# Nanobody changes at a helix and strand of a universal stress protein

The nanobody covered one face of a helix and the edge of a neighboring strand on its target, a universal stress protein from Nitrososphaera sp. All structures and binding outcomes described here were computed, and none was measured.

Target sequence: MKRPYTILVAVDQSENAKRALKTAIWLAKSTGARLIAVHVVPPPPVAEGVAPTTLERLEKAYLSMGSRILADLAWEAGTKHGFKIETLLETGDAREKILAAAKENSADIIVIGSRGMGRIGRLLLGSVSQSVVQNARIPVLVVK

Starting nanobody (VHH): EVQLVESGGGLVQAGGSLRLSCVASGITLGDDMKAWYRQPPGNERDWVATIQRGRAFYADSVKGRFTVSRDNAKNTLYLQMNSLEPEDTATYYCWDNVYNIWGQGTLVTVSS

Predicted starting complex, target first:
């Protein structure tokens, strides 16, 4: 029995994530794979004396921003690349939620952007991409 | 033929309300992402709201005034717009991610 390939790409508004998405779309189109774009919204920072209703409003604002990011990326994929992407919005620690999303969706590969260049001649991975590379049990493609 | 048809736009005074409809034909609207966008005169399109799997999200500029919903039996997506402001003047489009389609839009004009 074979099943369609599933690619999971982690996205945000960074240029690194946009390049990762573009590469993931190219792979998905070339292979006939299904593509899931996941965005993980961090919990709002907790500060002393903040009312529960204020935290609730902040949480909703973060989720709305994440929903906009995914909607805009899905629109662009459809209109400019002729490709449907599935979207997934999660709340929590990106290092954990990306791996969980890959497992829950039976992803065959994770695509993720690097977090830029730290020193001349070396690629510096961000904390999320480093954690995903170290802890994933499936192939990870890091897009620079 | 697969299409989305927006309706319910018109001229309204500031403070008024309108309910936009987006009727799908040739397809069944599912739980995948659907969105409302708007394009003010002379400006780029702007995201208004998203509904996916029963969760709705809104741009800050419309939060608390606009509500997105859907009626599966009527195969229709709605945008309820309350407390309209002149800045809400735009052509409003619904969009379905699965089929990557949108209609001709419906014009909303809010006078001061």

Numbering runs sequentially along each chain, not by an antibody scheme, and residues belong to the binder unless marked as the target's.

In the starting model, F57 of CDR2 lay against target L63, S64, S67 and L89, while M33 of CDR1 covered target L70, A71 and T87. Farther along the helix, W95 of CDR3 and framework residues R45 and W102 gathered around target W75. Framework Y37 hydrogen-bonded to target A71 and D72, and D46 formed a salt bridge with target R68. At the strand edge, Q52 and N97 hydrogen-bonded to the backbone of target T87 and I85, respectively. This design was the first incumbent, the best design so far, from which a mutant was made and against which it was judged.

## 1. W95Y and N97V

The binder bearing W95Y and N97V was predicted to stick to the target far worse than the incumbent. In CDR3, W95 had rested on target A74 and W75, and N97 had bonded to the backbone of target I85. Tyrosine offers a smaller ring, and valine has no side-chain hydrogen-bonding group. Either loss could have mattered, but the mutant could not be placed reliably and was dropped.

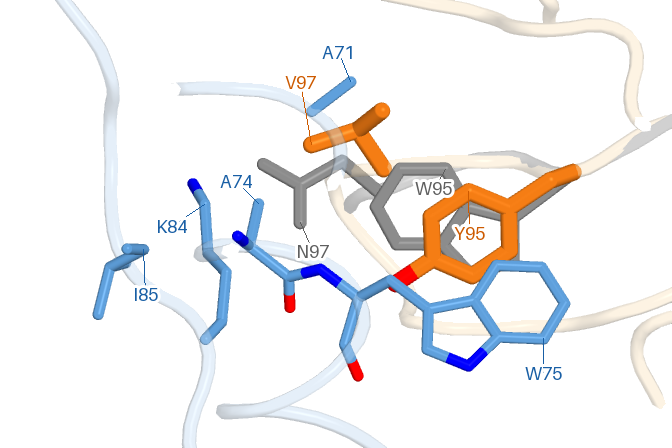
W95Y and N97V, laid onto the earlier pose near target A74, W75 and I85, with old side chains gray, new ones orange and target residues blue. Only one of the repeated predictions is pictured each time, with dashes for its possible hydrogen bonds; the text counts only contacts that most of the models share.

## 2. R53G and Y58E

When R53G and Y58E were modeled, the complex was stabilized. Both CDR2 positions were peripheral: R53 had grazed target T87 and L88, G53 made no lasting contact, and position 58 brushed target S64 before and after. These contacts did not explain the gain, and neither change could be credited alone. Both were carried forward.

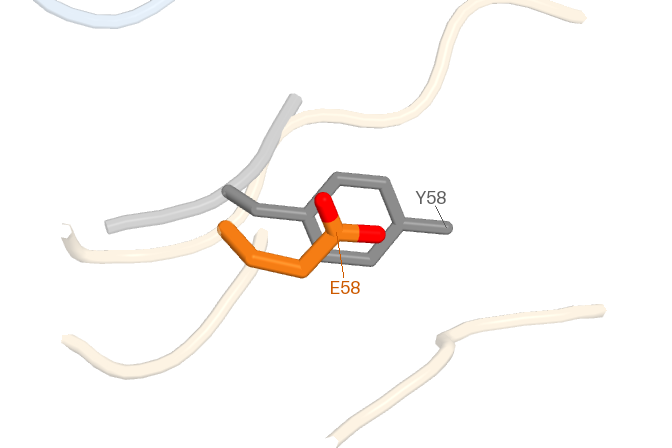
Y58E, with no target residue near enough to be drawn.

## 3. M33N and F57N

For M33N and F57N, the prediction was, in short, far worse. M33 had covered target L70, A71 and T87, and F57 had lain along target L63, S64 and S67. Short, polar asparagines probably served these partly nonpolar patches poorly, although no dependable pose emerged to show it. The incumbent stayed.

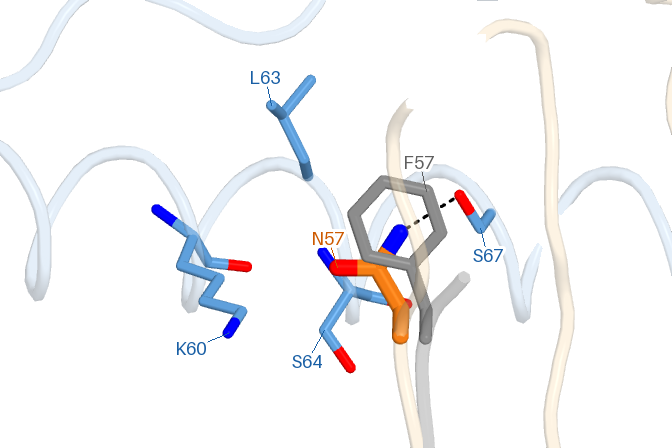
F57N beside target K60, L63, S64 and S67.

## 4. T50R and F57L

In the model, T50R and F57L appeared to leave the binder far worse at binding. T50 of CDR2 had sat lightly against target S67 and A71, where a long, charged arginine may not have fitted. Leucine also removed the ring that lay along the target helix. The mutant's placement was uncertain, and neither change was kept.

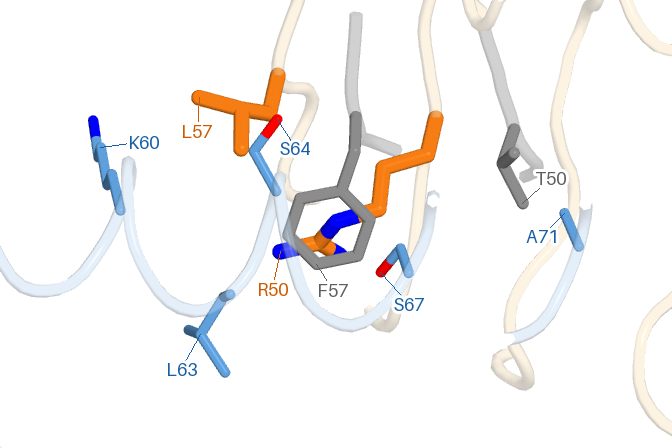
T50R and F57L near target L63, S64, S67 and A71.

## 5. T50Q and F57Y

Predicted engagement of the target by the T50Q and F57Y mutant waned sharply. Glutamine lengthened the side chain facing target S67 and A71, and tyrosine added a hydroxyl to the ring on target L63, S64 and S67. Crowding was a plausible cause, but there was no trustworthy pose to inspect. The pair was discarded.

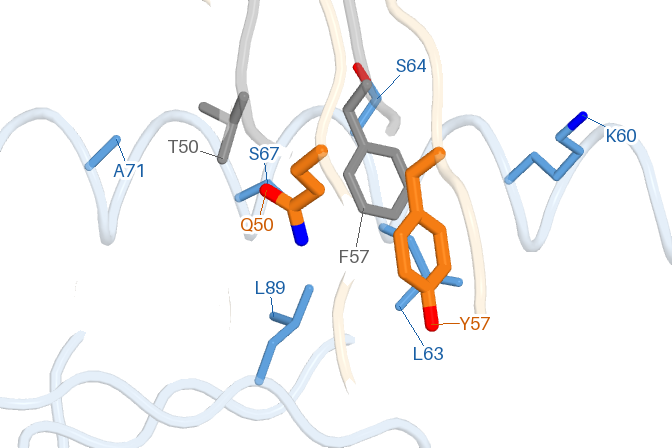
T50Q and F57Y near target L63, S64, S67, A71 and L89.

## 6. M33L and F57L

The binder bearing M33L and F57L was predicted to engage the target far less tightly than the incumbent, which was retained. Both side chains stayed hydrophobic, yet the model found no convincing arrangement. Hydrophobicity alone was apparently insufficient, and shape may have mattered opposite target A71, opposite target L63 and S67, or in both places.

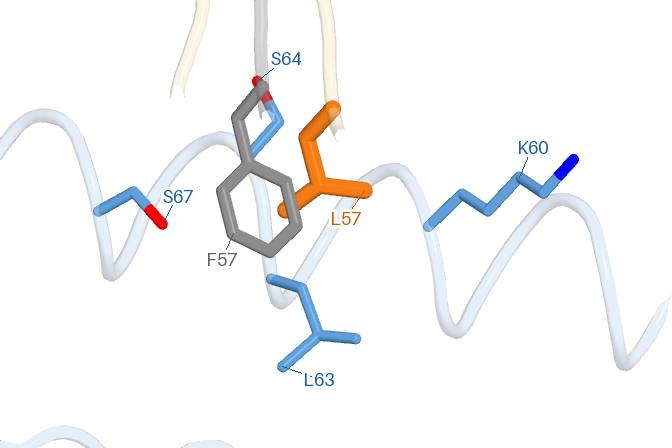
F57L beside target K60, L63, S64 and S67.

## 7. A56H and N97F

With A56H and N97F, the binder was expected to stick far worse than the incumbent. A56 of CDR2 had only skimmed target K60, whereas N97 had supplied a hydrogen bond to target I85 that phenylalanine cannot make. That made N97F the likelier cause, though the changes were not separated and the pose was unresolved. Neither was kept.

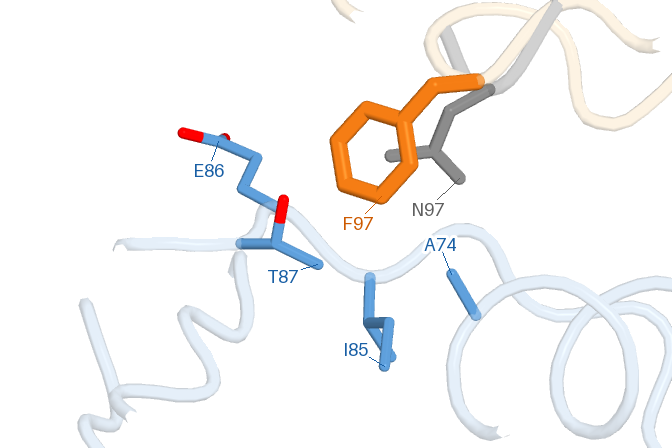
N97F, laid onto the earlier pose near target A74, I85, E86 and T87.

## 8. M33T and N100H

Modeling M33T and N100H greatly destabilized the complex. Threonine has less reach than the methionine that had spanned target L70, A71 and T87. In CDR3, histidine may have failed to reproduce the fit of N100, which touched target G78 and bonded to its backbone. No reliable structure distinguished these possibilities, and the incumbent stood.

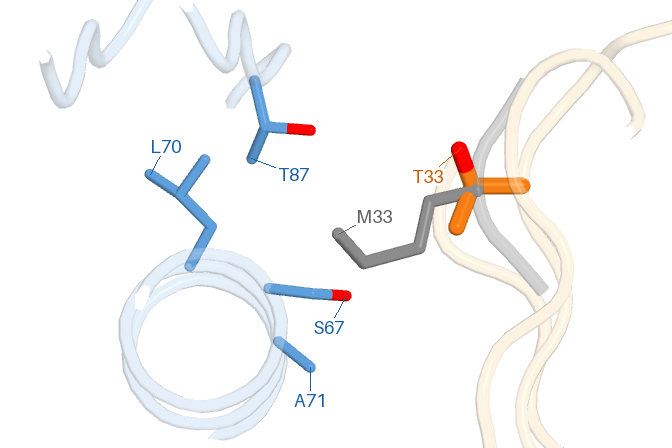
M33T, laid onto the earlier pose near target S67, L70, A71 and T87.

## 9. Q52A and A56E

The computed verdict on Q52A and A56E was, simply, much worse. Alanine removed the CDR2 amide that had bonded to the backbone of target T87, perhaps loosening the hold on the strand. Glutamate at 56 could in principle have paired with target K60, but the mutant had no well-defined pose in which to check. It was set aside.

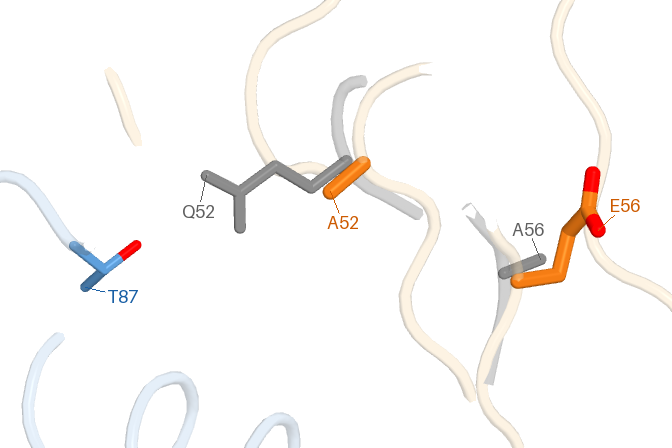
Q52A and A56E, laid onto the earlier pose with target T87.

## 10. M33L and A56I

In the model, M33L and A56I left the binder about as good at binding as before. L33 kept contact with target A71 but not L70 or T87, and I56 found no steady partner. Meanwhile, T50 gained a hydrogen bond to target S67. Tolerance of leucine at 33 suggested that F57L had been the main liability in mutant 6. The incumbent was unchanged.

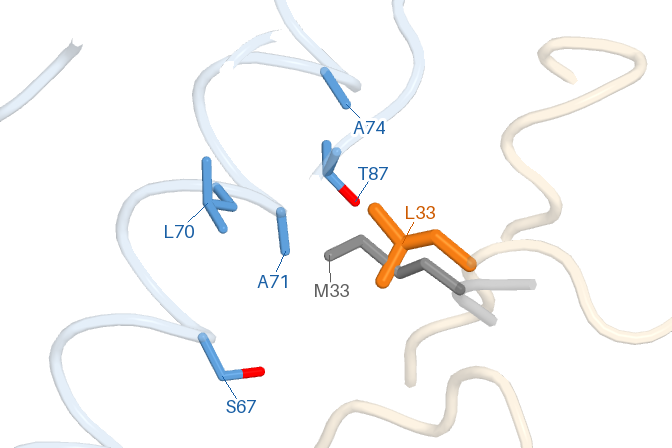
M33L among target S67, L70, A71, A74 and T87.

## 11. M33F and N97F

With M33F and N97F, predicted engagement of the target fell steeply. A rigid ring replaced the flexible methionine over target L70 and A71, and another replaced the amide bonded to target I85. Excess bulk or the missing hydrogen bond could have been responsible. The mutant could not be positioned with confidence and was dropped.

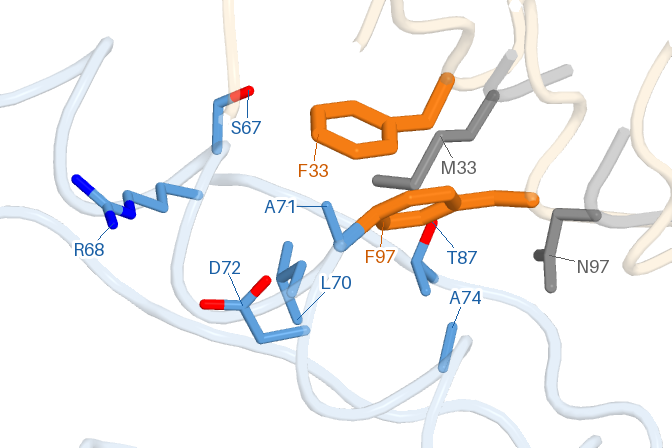
M33F and N97F near target L70, A71, A74 and T87.

## 12. T50F

The binder bearing T50F was predicted to engage the target less tightly than the incumbent. T50 had lain close to target S67 and A71, but F50 met target L58, A61, Y62 and M65 in a different pose. The shift suggested that the original arrangement lacked room for a large side chain, consistent with the arginine and glutamine mutants. Threonine was retained.

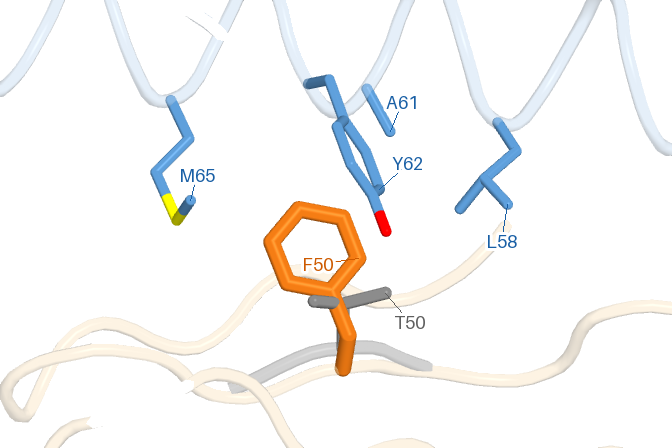
T50F near target L58, A61, Y62 and M65, with the old binder laid onto the new pose.

## 13. M33L and V98E

The binder carrying M33L and V98E was predicted to stick better than the incumbent. In CDR3, V98 had scarcely reached target K84, whereas E98 formed a salt bridge with that loop lysine. L33 again touched only target A71, and T50 again gained its bond to target S67. Because those effects had brought no net gain in mutant 10, the charge pair was the likelier contributor, although V98E was not tested alone. Both changes were carried forward.

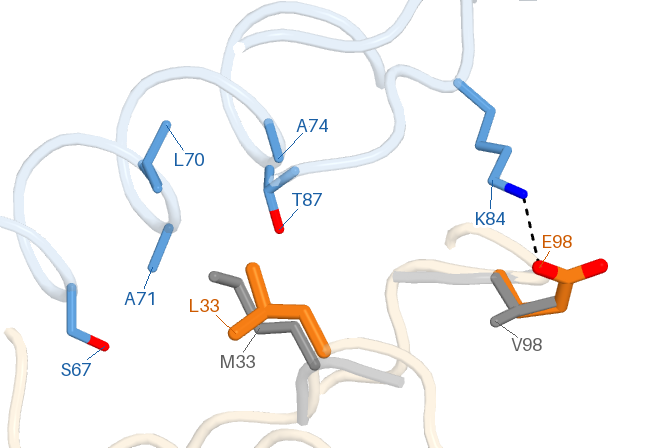
M33L and V98E near target L70, A71, K84 and T87.

## 14. N97M

When N97M was modeled, the complex was severely destabilized, and no credible pose remained. Methionine is flexible but cannot replace the amide's hydrogen bond to the backbone of target I85. This single change isolated the importance of N97, and loss of that bond would also fit the valine and phenylalanine mutants. Asparagine stayed.

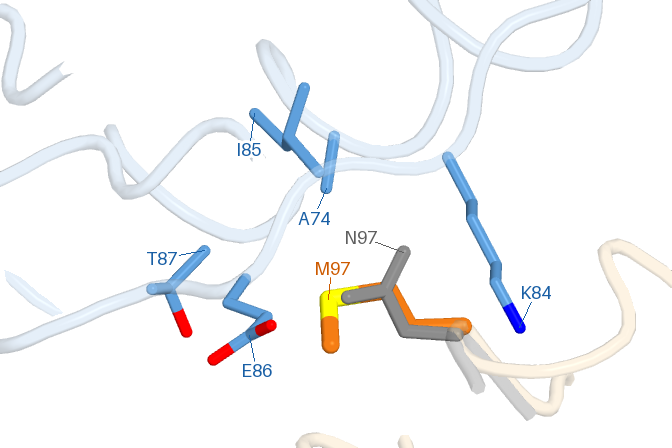
N97M beside target A74, K84, I85, E86 and T87.

## 15. F57T and N100Y

Taken together, F57T and N100Y were predicted to be, in a word, neutral. F57 had contacted target K60, L63, S64 and S67, of which T57 kept only S67. Y100 lost the bond to target G78 but spread over target G78, G82, F83 and K84, bonding to the G82 backbone.

Elsewhere, W47 gained contact with target S67, the D60 backbone bonded to target S64, W95 exchanged target A74 for T79, and T50 lost its hydrogen bond. Gains and losses may have canceled, and the incumbent remained.

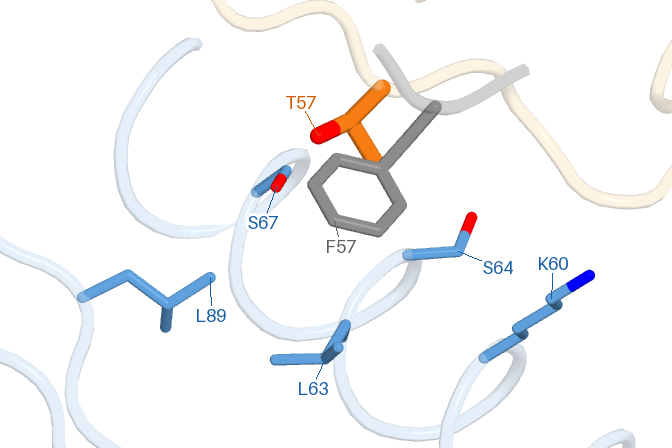
F57T beside target K60, L63, S64, S67 and L89.

## 16. L33M and Q52E

In the model, L33M and Q52E appeared to leave binding essentially unaltered. The restored methionine recovered contact with target L70 and T87. E52 kept a hydrogen bond to the side chain of target T87 but lost the one to its backbone, plausibly because a carboxylate lacks the amide's donor. The changes may have offset each other or each mattered little, and neither was adopted.

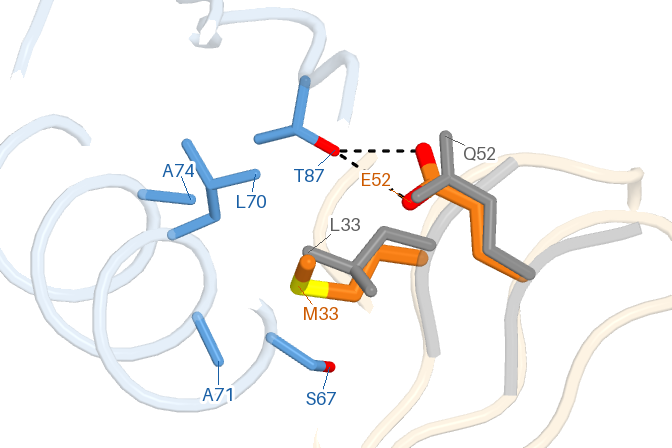
L33M and Q52E near target L70, A71 and T87.

## 17. F57I

Predicted engagement of the target by the F57I mutant intensified. Isoleucine gave up target K60 but still covered target L63, S64 and S67. Framework W47 gained contact with target S64 and S67, and the D60 backbone bonded to target S64.

A compact side chain branched at the β-carbon may have let the framework settle against the helix. Threonine shares that branching and had been accompanied by similar framework contacts, with less coverage of its own. Leucine, asparagine and tyrosine lack it, though each had been tried only alongside another change. F57I was carried forward.

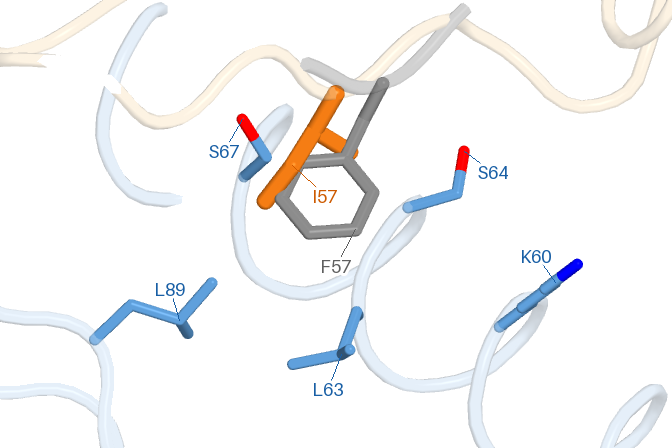
F57I beside target K60, L63, S64, S67 and L89.

## 18. N100T

The binder bearing N100T was predicted to engage the target about as tightly as the incumbent. T100 rested on target G78 and K84 without asparagine's bond to the G78 backbone, suggesting that this bond was dispensable. W95 traded target A74 for T79, and binder K63 lost its bond to the backbone of target K60. The change was not kept.

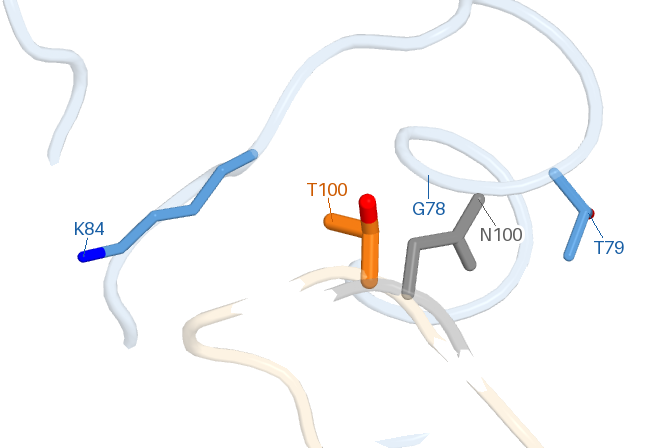
N100T beside target G78, T79 and K84.

## The resulting design and the target's preferences

The best design overall was mutant 17, which carried M33L, R53G, F57I, Y58E and V98E. It was predicted to bind far better than the starting nanobody, and its interface was modeled with confidence.

Final sequence: EVQLVESGGGLVQAGGSLRLSCVASGITLGDDLKAWYRQPPGNERDWVATIQGGRAIEADSVKGRFTVSRDNAKNTLYLQMNSLEPEDTATYYCWDNEYNIWGQGTLVTVSS

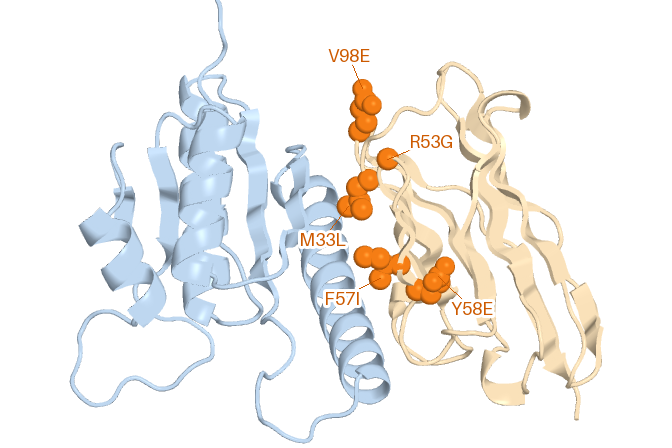
The whole final complex, with the target pale blue, the binder pale orange and side chains that differ from the start as orange spheres.

Along the target strand, the predictions favored polar side chains able to bond to exposed backbone. The clearest case was N97 opposite target I85, with Q52 opposite target T87 a less strict one. They also appeared to favor acidic character near target K84, although its salt-bridge partner in the final model was D32 rather than E98.

Along the helix, the predictions favored a compact, β-branched hydrophobic residue at 57, a small threonine at 50 facing target S67, and leucine or methionine at 33. W95 and R45 on target W75, Y37 on target A71 and D72, and D46 and W47 on target R68 completed the modeled core, though none was tested alone. Position 100 accepted threonine, and tyrosine when paired with F57T.

The predictions argued most directly against nonpolar replacements for N97 and bulk at 50. On the weaker evidence of paired changes, they also disfavored leucine, asparagine or tyrosine at 57, polar or aromatic residues at 33, and alanine at 52.